# Mutating a minibinder against a bacterial pyrrolo-quinoline quinone protein

The target is a bacterial protein listed as pyrrolo-quinoline quinone, or possibly one domain of it.

Target sequence: MPRPKRTATSLPQRAEREPTATMNTTPPKPMQISDLIFIGIKGSVIALSRATGEQVWVTHLKGWDFVNLEVHDNKLYAMCHGEIFCLDPLTGDGLWHNPLRGFGTGLATLALAGAAPSGNAPALAEERHRAARAAASAA

Starting minibinder: MPGYLLLLERYRKGDYIYWLYALYDKNGNLKYRVLYPVEENDDIIDYARETYDSLEEAEKAFEEKIKEA

Modelled complex:
């Protein structure tokens, strides 16, 4: 006989529905790429509204890996699981994909001519991991 | 109007968000899209997109997905 769950009360999920545009009194406020924040996390790219922080789109790339991304010239380039994906930053639609076969699944950096480098947290993590392996081998 | 999304409606239940958009495709045609959760693994929610030629079709699909929520 199964025991009744005594901790089955997670907080109830609240259902919420609301329109985000009024069609008959004011034009909808469109969102451009510049209105978005892009986050690469756990195999996915997430676009959020800068104004509200609300999710606009999500595209899953591959696995659960760190996602290193750059946005330049109306393209979003994402490295994930040793592969590179190019997305439309406005919609999250895939434009092209290269699996980079034969180069493994490690962390990678991106560089685009004419763009400022993105954050280096993945590169620093990889350097620490490489240094730790080297130290273990020398011992 | 290329380069824009028009956010028409949102439905939120807990961590799950359902969206109804208007957007222009790469050919400049106005389309309507429903974005909805399809799977959750290890706290990662995957979303699918379905695109329709008419608002009526997209609204019906949006209502169907919300009903399944």
């Amino acid at each position: 006989m199964p025991r009744p769950k005594r901790t089955a009360t997670s907080l109830p999920q609240r259902a919420e529905r609301e329109p985000t545009a009024t069609m008959n009194t004011t034009p909808p406020k469109p969102m451009q790429i510049s209105d978005l924040i892009f986050i690469g996390i756990k195999g996915s790219v997430i676009a959020l509204s800068r104004a509200t922080g609300e999710q606009v789109w999500v595209t899953h790339l591959k696995g659960w890996d760190f996602v290193n991304l750059e946005v330049h010239d109306n393209k979003l380039y994402a490295m994930c699981h040793g592969e590179i994906f190019c997305l439309d930053p406005l919609t999250g639609d895939g434009l092209w994909h290269n699996p980079l076969r034969g180069f493994g699944t490690g962390l990678a950096t991106l560089a685009l001519a004419g763009a400022a480098p993105s954050g280096n947290a993945p590169a620093l993590a990889e350097e620490r991991h490489r240094a730790a392996r080297a130290a273990a081998s020398a011992a | 109007m290329p380069g824009y999304l028009l956010l028409l409606e949102r439905y939120r239940k807990g961590d799950y968000i359902y969206w109804l958009y208007a957007l222009y495709d790469k050919n400049g045609n106005l389309k309507y899209r429903v974005l909805y959760p399809v799977e959750e693994n290890d706290d990662i929610i995957d979303y699918a997109r379905e695109t329709y030629d008419s608002l009526e079709e997209a609204e019906k699909a949006f209502e169907e997905k919300i009903k399944e929520a």

Every structure here, and every verdict on whether binding rises, falls or holds, is computed rather than measured.

## The first strand and its neighbours

Round 1. Will the target be bound less tightly after G3D?

Result: Yes, less tightly, the prediction says. Binder G3, in the loop before the first strand, grazes target M31, Q32 and L90. The variant has no reliable pose, perhaps because a charge sits badly beside those partly greasy residues.

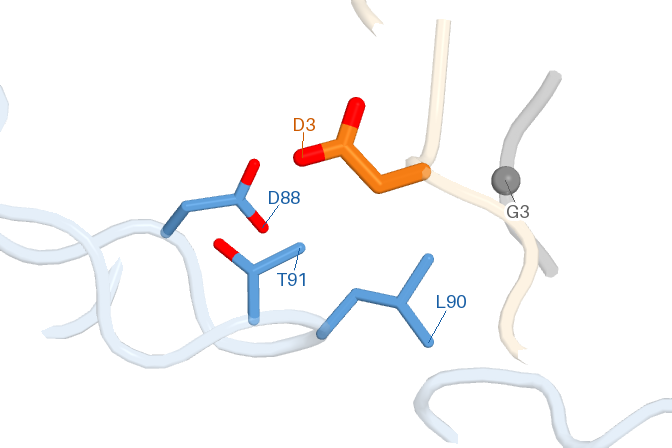
G3D near target D88, L90 and T91, with the old side chain gray, the new one orange and target residues blue. These views use one predicted model apiece and draw its polar contacts as dashes; the description keeps to bonds found in a majority of the models.

Round 2. What's the predicted effect of R10I/R49T on binding?

Result: Negative. On the first strand, binder R10 pairs backbones with target E18 and forms salt bridges with E18 and E54. On the fourth, R49 hydrogen-bonds to target T59 and the V58 backbone. Both replacements are short and uncharged, and the complex becomes uncertain. Either could be responsible.

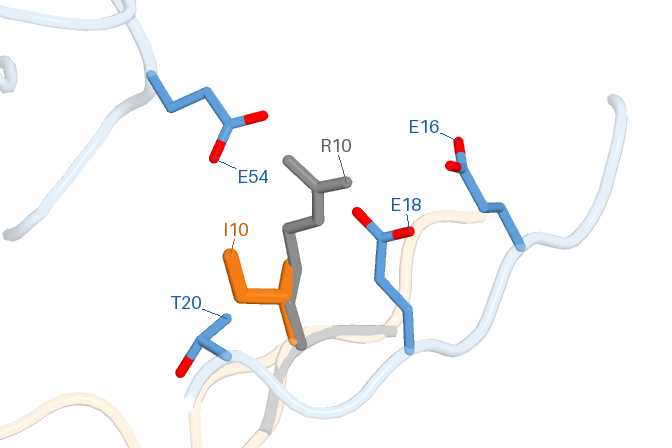
R10I beside target E16, E18, T20 and E54.

Round 3. With L6I/F62K, is modelled binding tightened or loosened?

Result: Loosened, by the look of it. Binder L6 rests against target P30 from the first strand, while F62, in the helix, brushes target R17. No dependable pose emerges. Isoleucine may fit the proline poorly, or lysine may repel the arginine.

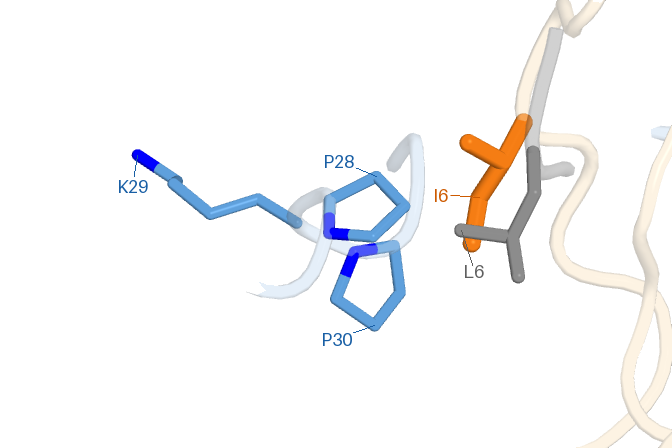
L6I with target P28, K29 and P30.

Round 4. Judge the L5P variant: does predicted binding drop?

Result: Yes, it drops. Binder L5 pairs its backbone with target M31 and leans on L90. Proline lacks an amide hydrogen and disrupts strands, which probably explains why the variant cannot be placed with confidence.

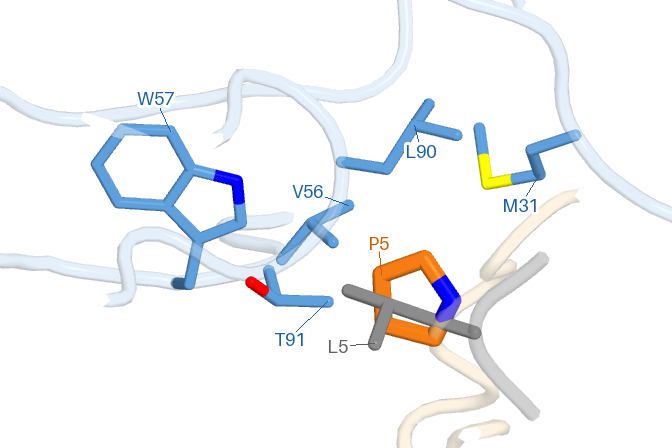
L5P among target M31, V56, W57 and L90.

Round 5. True or false: compared with the working design, E9Q changes predicted binding very little.

Result: True. Binder E9, on the first strand, lies against target R17 and P19 and forms a salt bridge with R17. Glutamine only skims target T22. The pose shifts, however, bringing binder L23 against target T91 and binder R49 to G92 and the T91 backbone, which may compensate. The working design keeps E9.

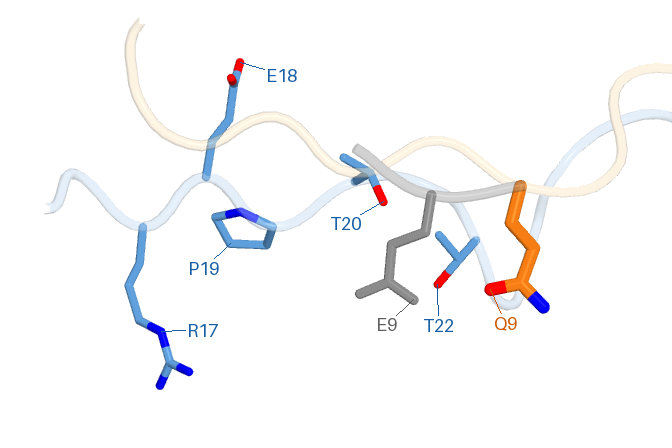
E9Q near target R17, P19 and T22.

Round 6. Tell me if L8I is expected to compromise binding.

Result: Yes, predicted binding is compromised. Binder L8, on the first strand, holds target T20 through backbone hydrogen bonds, and the variant has no trustworthy pose. Isoleucine offers the same backbone groups, so the contacts don't explain the loss.

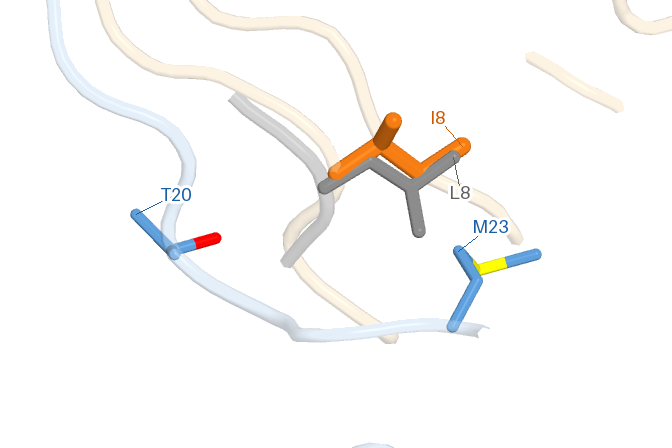
L8I beside target T20 and M23.

## Across the sheet and its loops

Round 7. Will the target be bound less tightly after R33H/D42I?

Result: Yes, less tightly in the model. Binder R33, on the third strand, forms a salt bridge with target D93, and loop residue D42 just reaches target W64. The pose becomes unreliable. Histidine, shorter and mostly neutral, is a poor partner for aspartate, though D42I may share the blame.

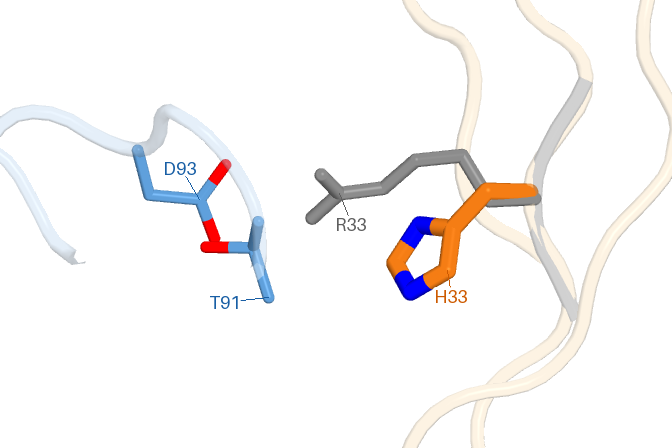
R33H with target T91 and D93.

Round 8. What's the computed effect of L7I/D42G on binding?

Result: Negative. Binder L7, on the first strand, contacts target M31 and hydrogen-bonds through its backbone to T20, while D42 has only its faint touch on target W64. No convincing complex forms. Glycine might loosen the loop, but the two mutations cannot be separated here.

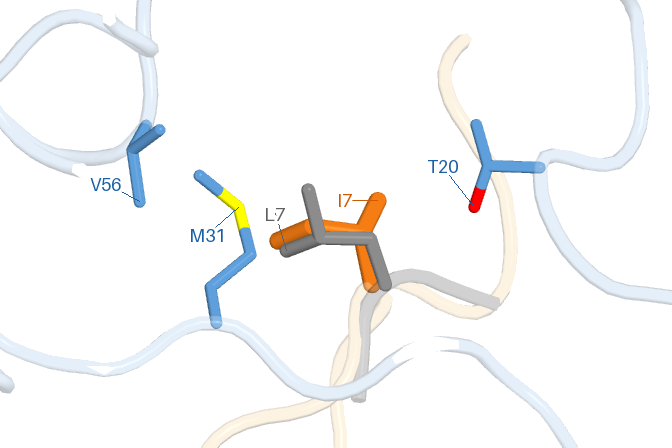
L7I among target T20, M31 and V56.

Round 9. With R49L, is predicted binding tightened or loosened?

Result: Loosened, it seems, and the pose is left in doubt. A leucine side chain cannot make binder R49's hydrogen bonds to target V58 and T59. Threonine was part of a losing pair here too, so the site probably needs a long hydrogen-bond donor.

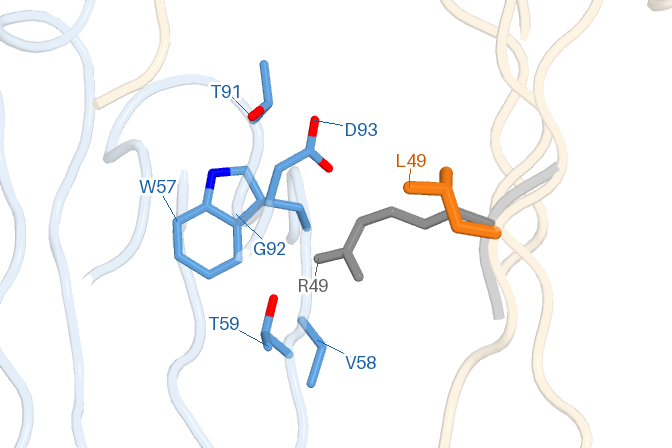
R49L near target V58, T59, T91 and D93.

## The N-terminal end and the sheet beside it

Round 10. Judge the Y4N variant: does modelled binding drop?

Result: Yes, it drops. Binder Y4, early in the first strand, lies on target P30 and Q32. With asparagine the placement is uncertain, plausibly because a small amide cannot cover proline as an aromatic ring does.

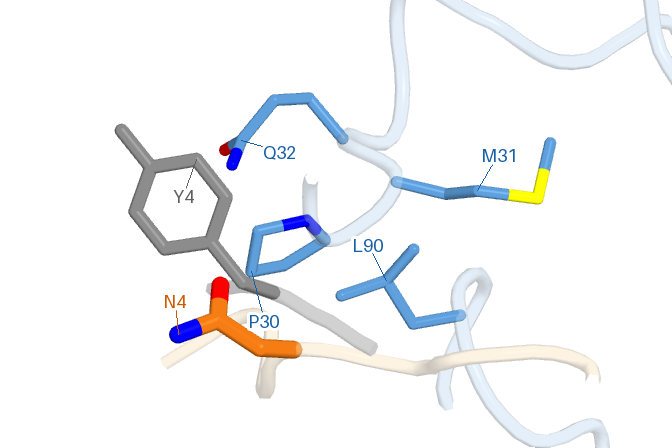
Y4N beside target P30, M31 and Q32.

Round 11. True or false: compared with the working design, G3P changes predicted binding very little.

Result: False; predicted binding improves. Binder P3 grazes target Q32 and L90, much as glycine did. The pose shifts, though: binder P2 settles on target Q32, and binder R49 gains a hydrogen bond to the target's T91 backbone. Proline may stiffen the loop usefully without adding the charge that aspartate brought. G3P enters the working design.

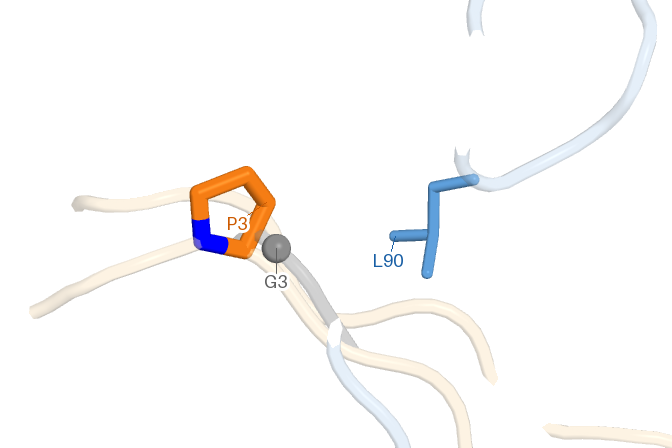
G3P next to target L90.

Round 12. Tell me if L7I/A22L is expected to compromise binding.

Result: It isn't; it strengthens predicted binding greatly. In the current pose, binder L7 lies against target T20. Isoleucine keeps that contact and the backbone hydrogen bond, and adds target M31 and V56. Position 22, on the second strand, has no lasting target contact before or after. Elsewhere, binder R12 gains a salt bridge with target E18, and binder W19 and Y21 engage target V56.

Isoleucine suits strands and greasy patches, and L22 may firm up the binder's fold. Neither earns sole credit, especially as L7I lost with a different partner in round 8. Both are carried forward.

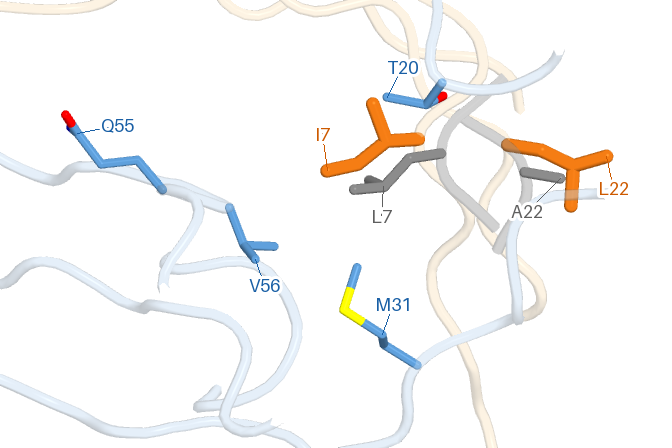
L7I/A22L with target T20, M31, Q55 and V56.

## The helix and the fourth strand

Round 13. Will the target be bound less tightly after I66Q?

Result: Yes, far less tightly, by prediction. Binder I66, in the helix, only brushes target R17. Glutamine makes no stable contact, and the binder docks differently. So faint a touch hardly explains the loss; isoleucine may instead help hold the helix against the binder's own sheet.

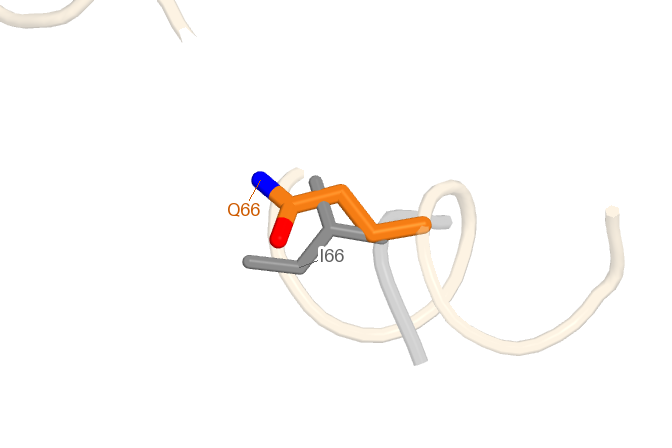
I66Q, with no target residue close enough to draw.

Round 14. What's the predicted effect of I44E on binding?

Result: Negative, and strongly so. Binder I44, on the fourth strand, nestles against target H60 and W64. With glutamate there is no credible pose, possibly because burying a charge against those rings is costly.

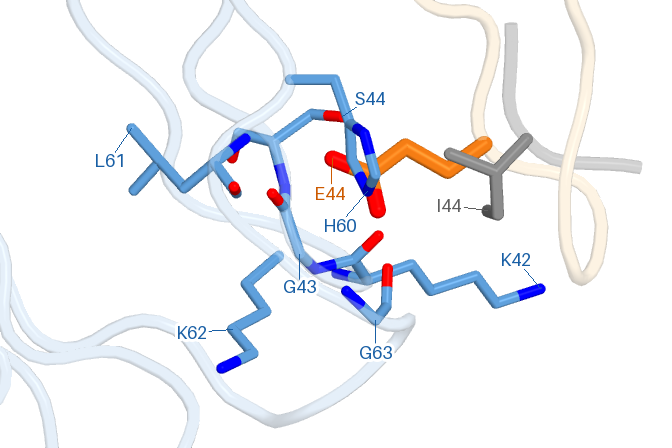
I44E near target K42, H60 and K62.

## Along the first strand and its surroundings

Round 15. With P3R/E9R, is modelled binding tightened or loosened?

Result: Loosened a great deal, by the look of it. Binder R3 skims target L90 and T91, where proline skimmed M31, Q32 and L90. Binder R9 loses the salt bridge to target R17 and finds no regular partner. The pose slides, separating binder P2 from target Q32, binder I7 from target M31, and binder R10 from the target's E18 backbone. Since E9Q was tolerated, repulsion from R17 or the loss of proline's stiffness seems likelier than the missing bridge alone.

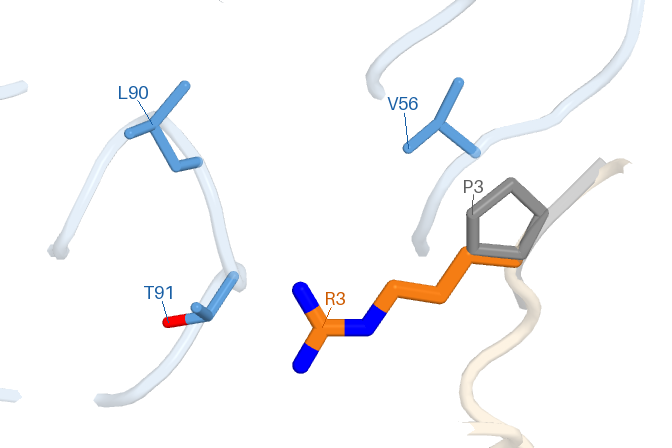
P3R near target V56, L90 and T91.

Round 16. Judge the P2K/L6D variant: does predicted binding drop?

Result: Yes, it drops sharply. Binder P2 rests on target Q32, and L6 on target P28 and P30. The variant adopts another pose, with K2 forming a salt bridge to target E54 and D6 scarcely reaching target V58. Aspartate is an unlikely fit for a proline-rich surface, though either mutation could drive the move.

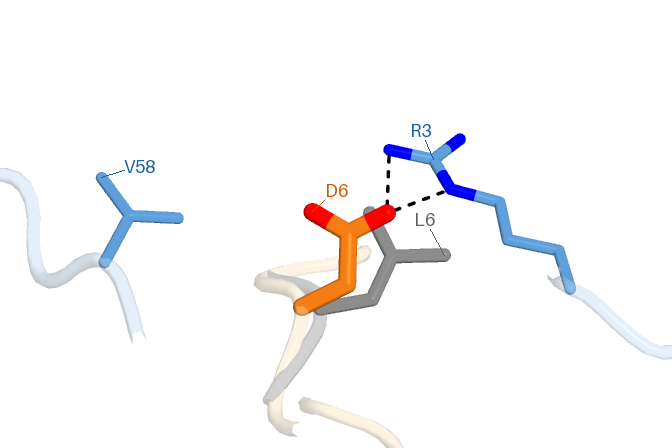
L6D with target R3 and V58.

Round 17. True or false: compared with the working design, L8I/E63D changes predicted binding very little.

Result: True. In the helix, binder D63 keeps the salt bridge that E63 made with target R17. Binder I8 gives up its hydrogen bond to target T20 for a light touch. As the pose shifts, binder I17 meets target Q55, while binder R10 lets go of target E18 and binder Y11 of target A15. These contacts don't reveal why L8I is tolerated here but not in round 6. Neither mutation is kept.

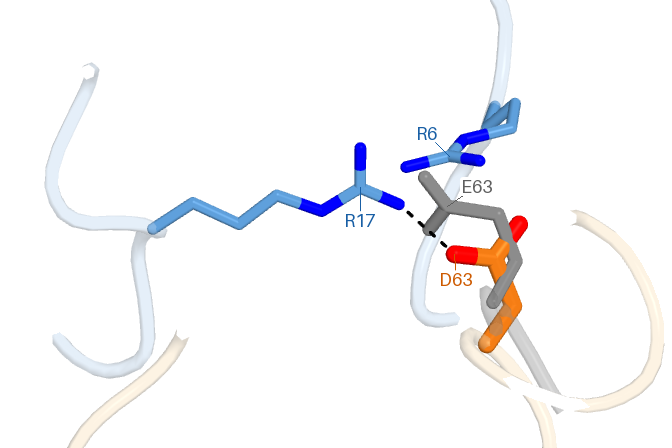
E63D beside target R6 and R17.

Round 18. Tell me if L5M is expected to compromise binding.

Result: Yes, predicted binding is badly compromised. Binder L5 pairs backbones with target M31 and sits against V56 and L90. Methionine instead pairs with V56 and lies on W57. The shift also costs binder I7, Y11 and Y21 their contacts with target M31, E16 and V56, respectively. Leucine's branched shape seems to matter, beyond being hydrophobic.

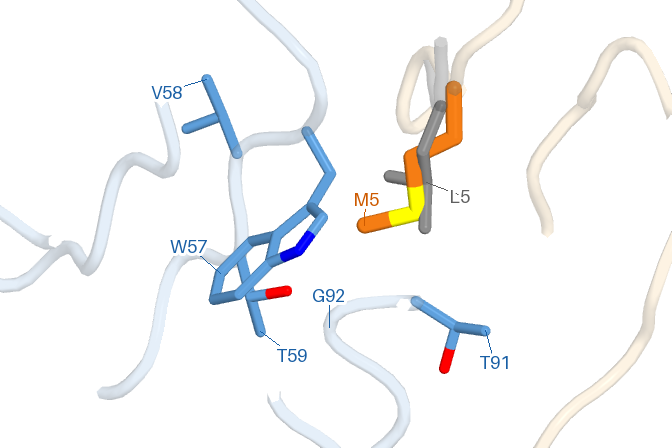
L5M near target W57, V58 and T91.

## The second strand

Round 19. Will the target be bound less tightly after Y16R?

Result: No, more tightly, according to the prediction. Binder Y16, on the second strand, leans on target P4, whereas arginine has no consistent partner. Binder I7 also loses target M31, and binder I44 loses target H60 and W64. These lost contacts don't explain the gain. Y16R joins the working design.

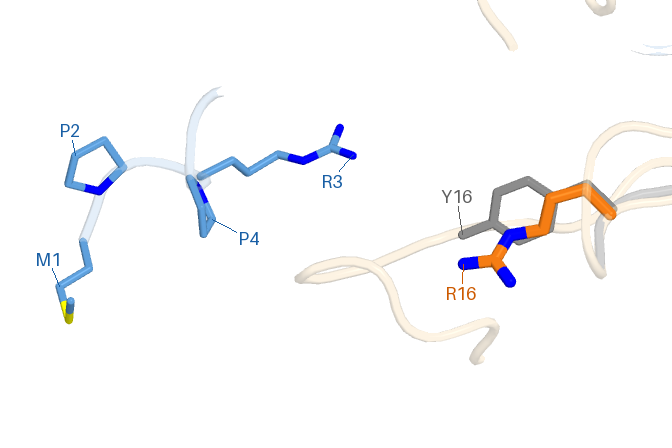
Y16R near target M1, P2, R3 and P4.

## What this target wants

The best design carries G3P/L7I/Y16R/A22L. It is predicted to bind far better than the start, with a confidently modelled interface.

Final sequence: MPPYLLILERYRKGDRIYWLYLLYDKNGNLKYRVLYPVEENDDIIDYARETYDSLEEAEKAFEEKIKEA

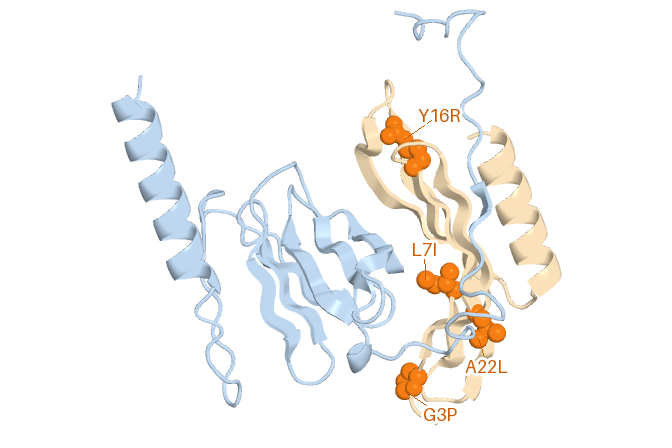
The final complex, with the target pale blue, the binder pale orange and side chains that differ from the start as orange spheres.

The predictions favor an intact first strand, with binder L5, R10 and R12 pairing backbones with target M31, E18 and E16. Its early part suits rings and branched hydrophobic side chains: Y4 on target P30, L5 on target V56 and L90, L6 on target P28 and K29, and I7 on target T20 and V56. Proline is favored at binder position 3, just ahead of the strand.

Elsewhere the modelled interface relies on complementary charges and hydrogen bonds. Binder R10 and R12 face target E18 and E54, and binder E9 and E63 face target R17, although glutamine is tolerated at 9. Binder R33 and R49 meet target D93, with R49 also bonding to V58, T59 and T91. Binder W19 and Y21 hold the target's V56 backbone.

The predictions also favor R16, L22 (tested only alongside L7I) and isoleucine at 44 and 66, though none has a firm target contact in the final model. They argue against proline or methionine at binder position 5, asparagine at 4, leucine at 49, glutamine at 66 and acids at 3 or 44.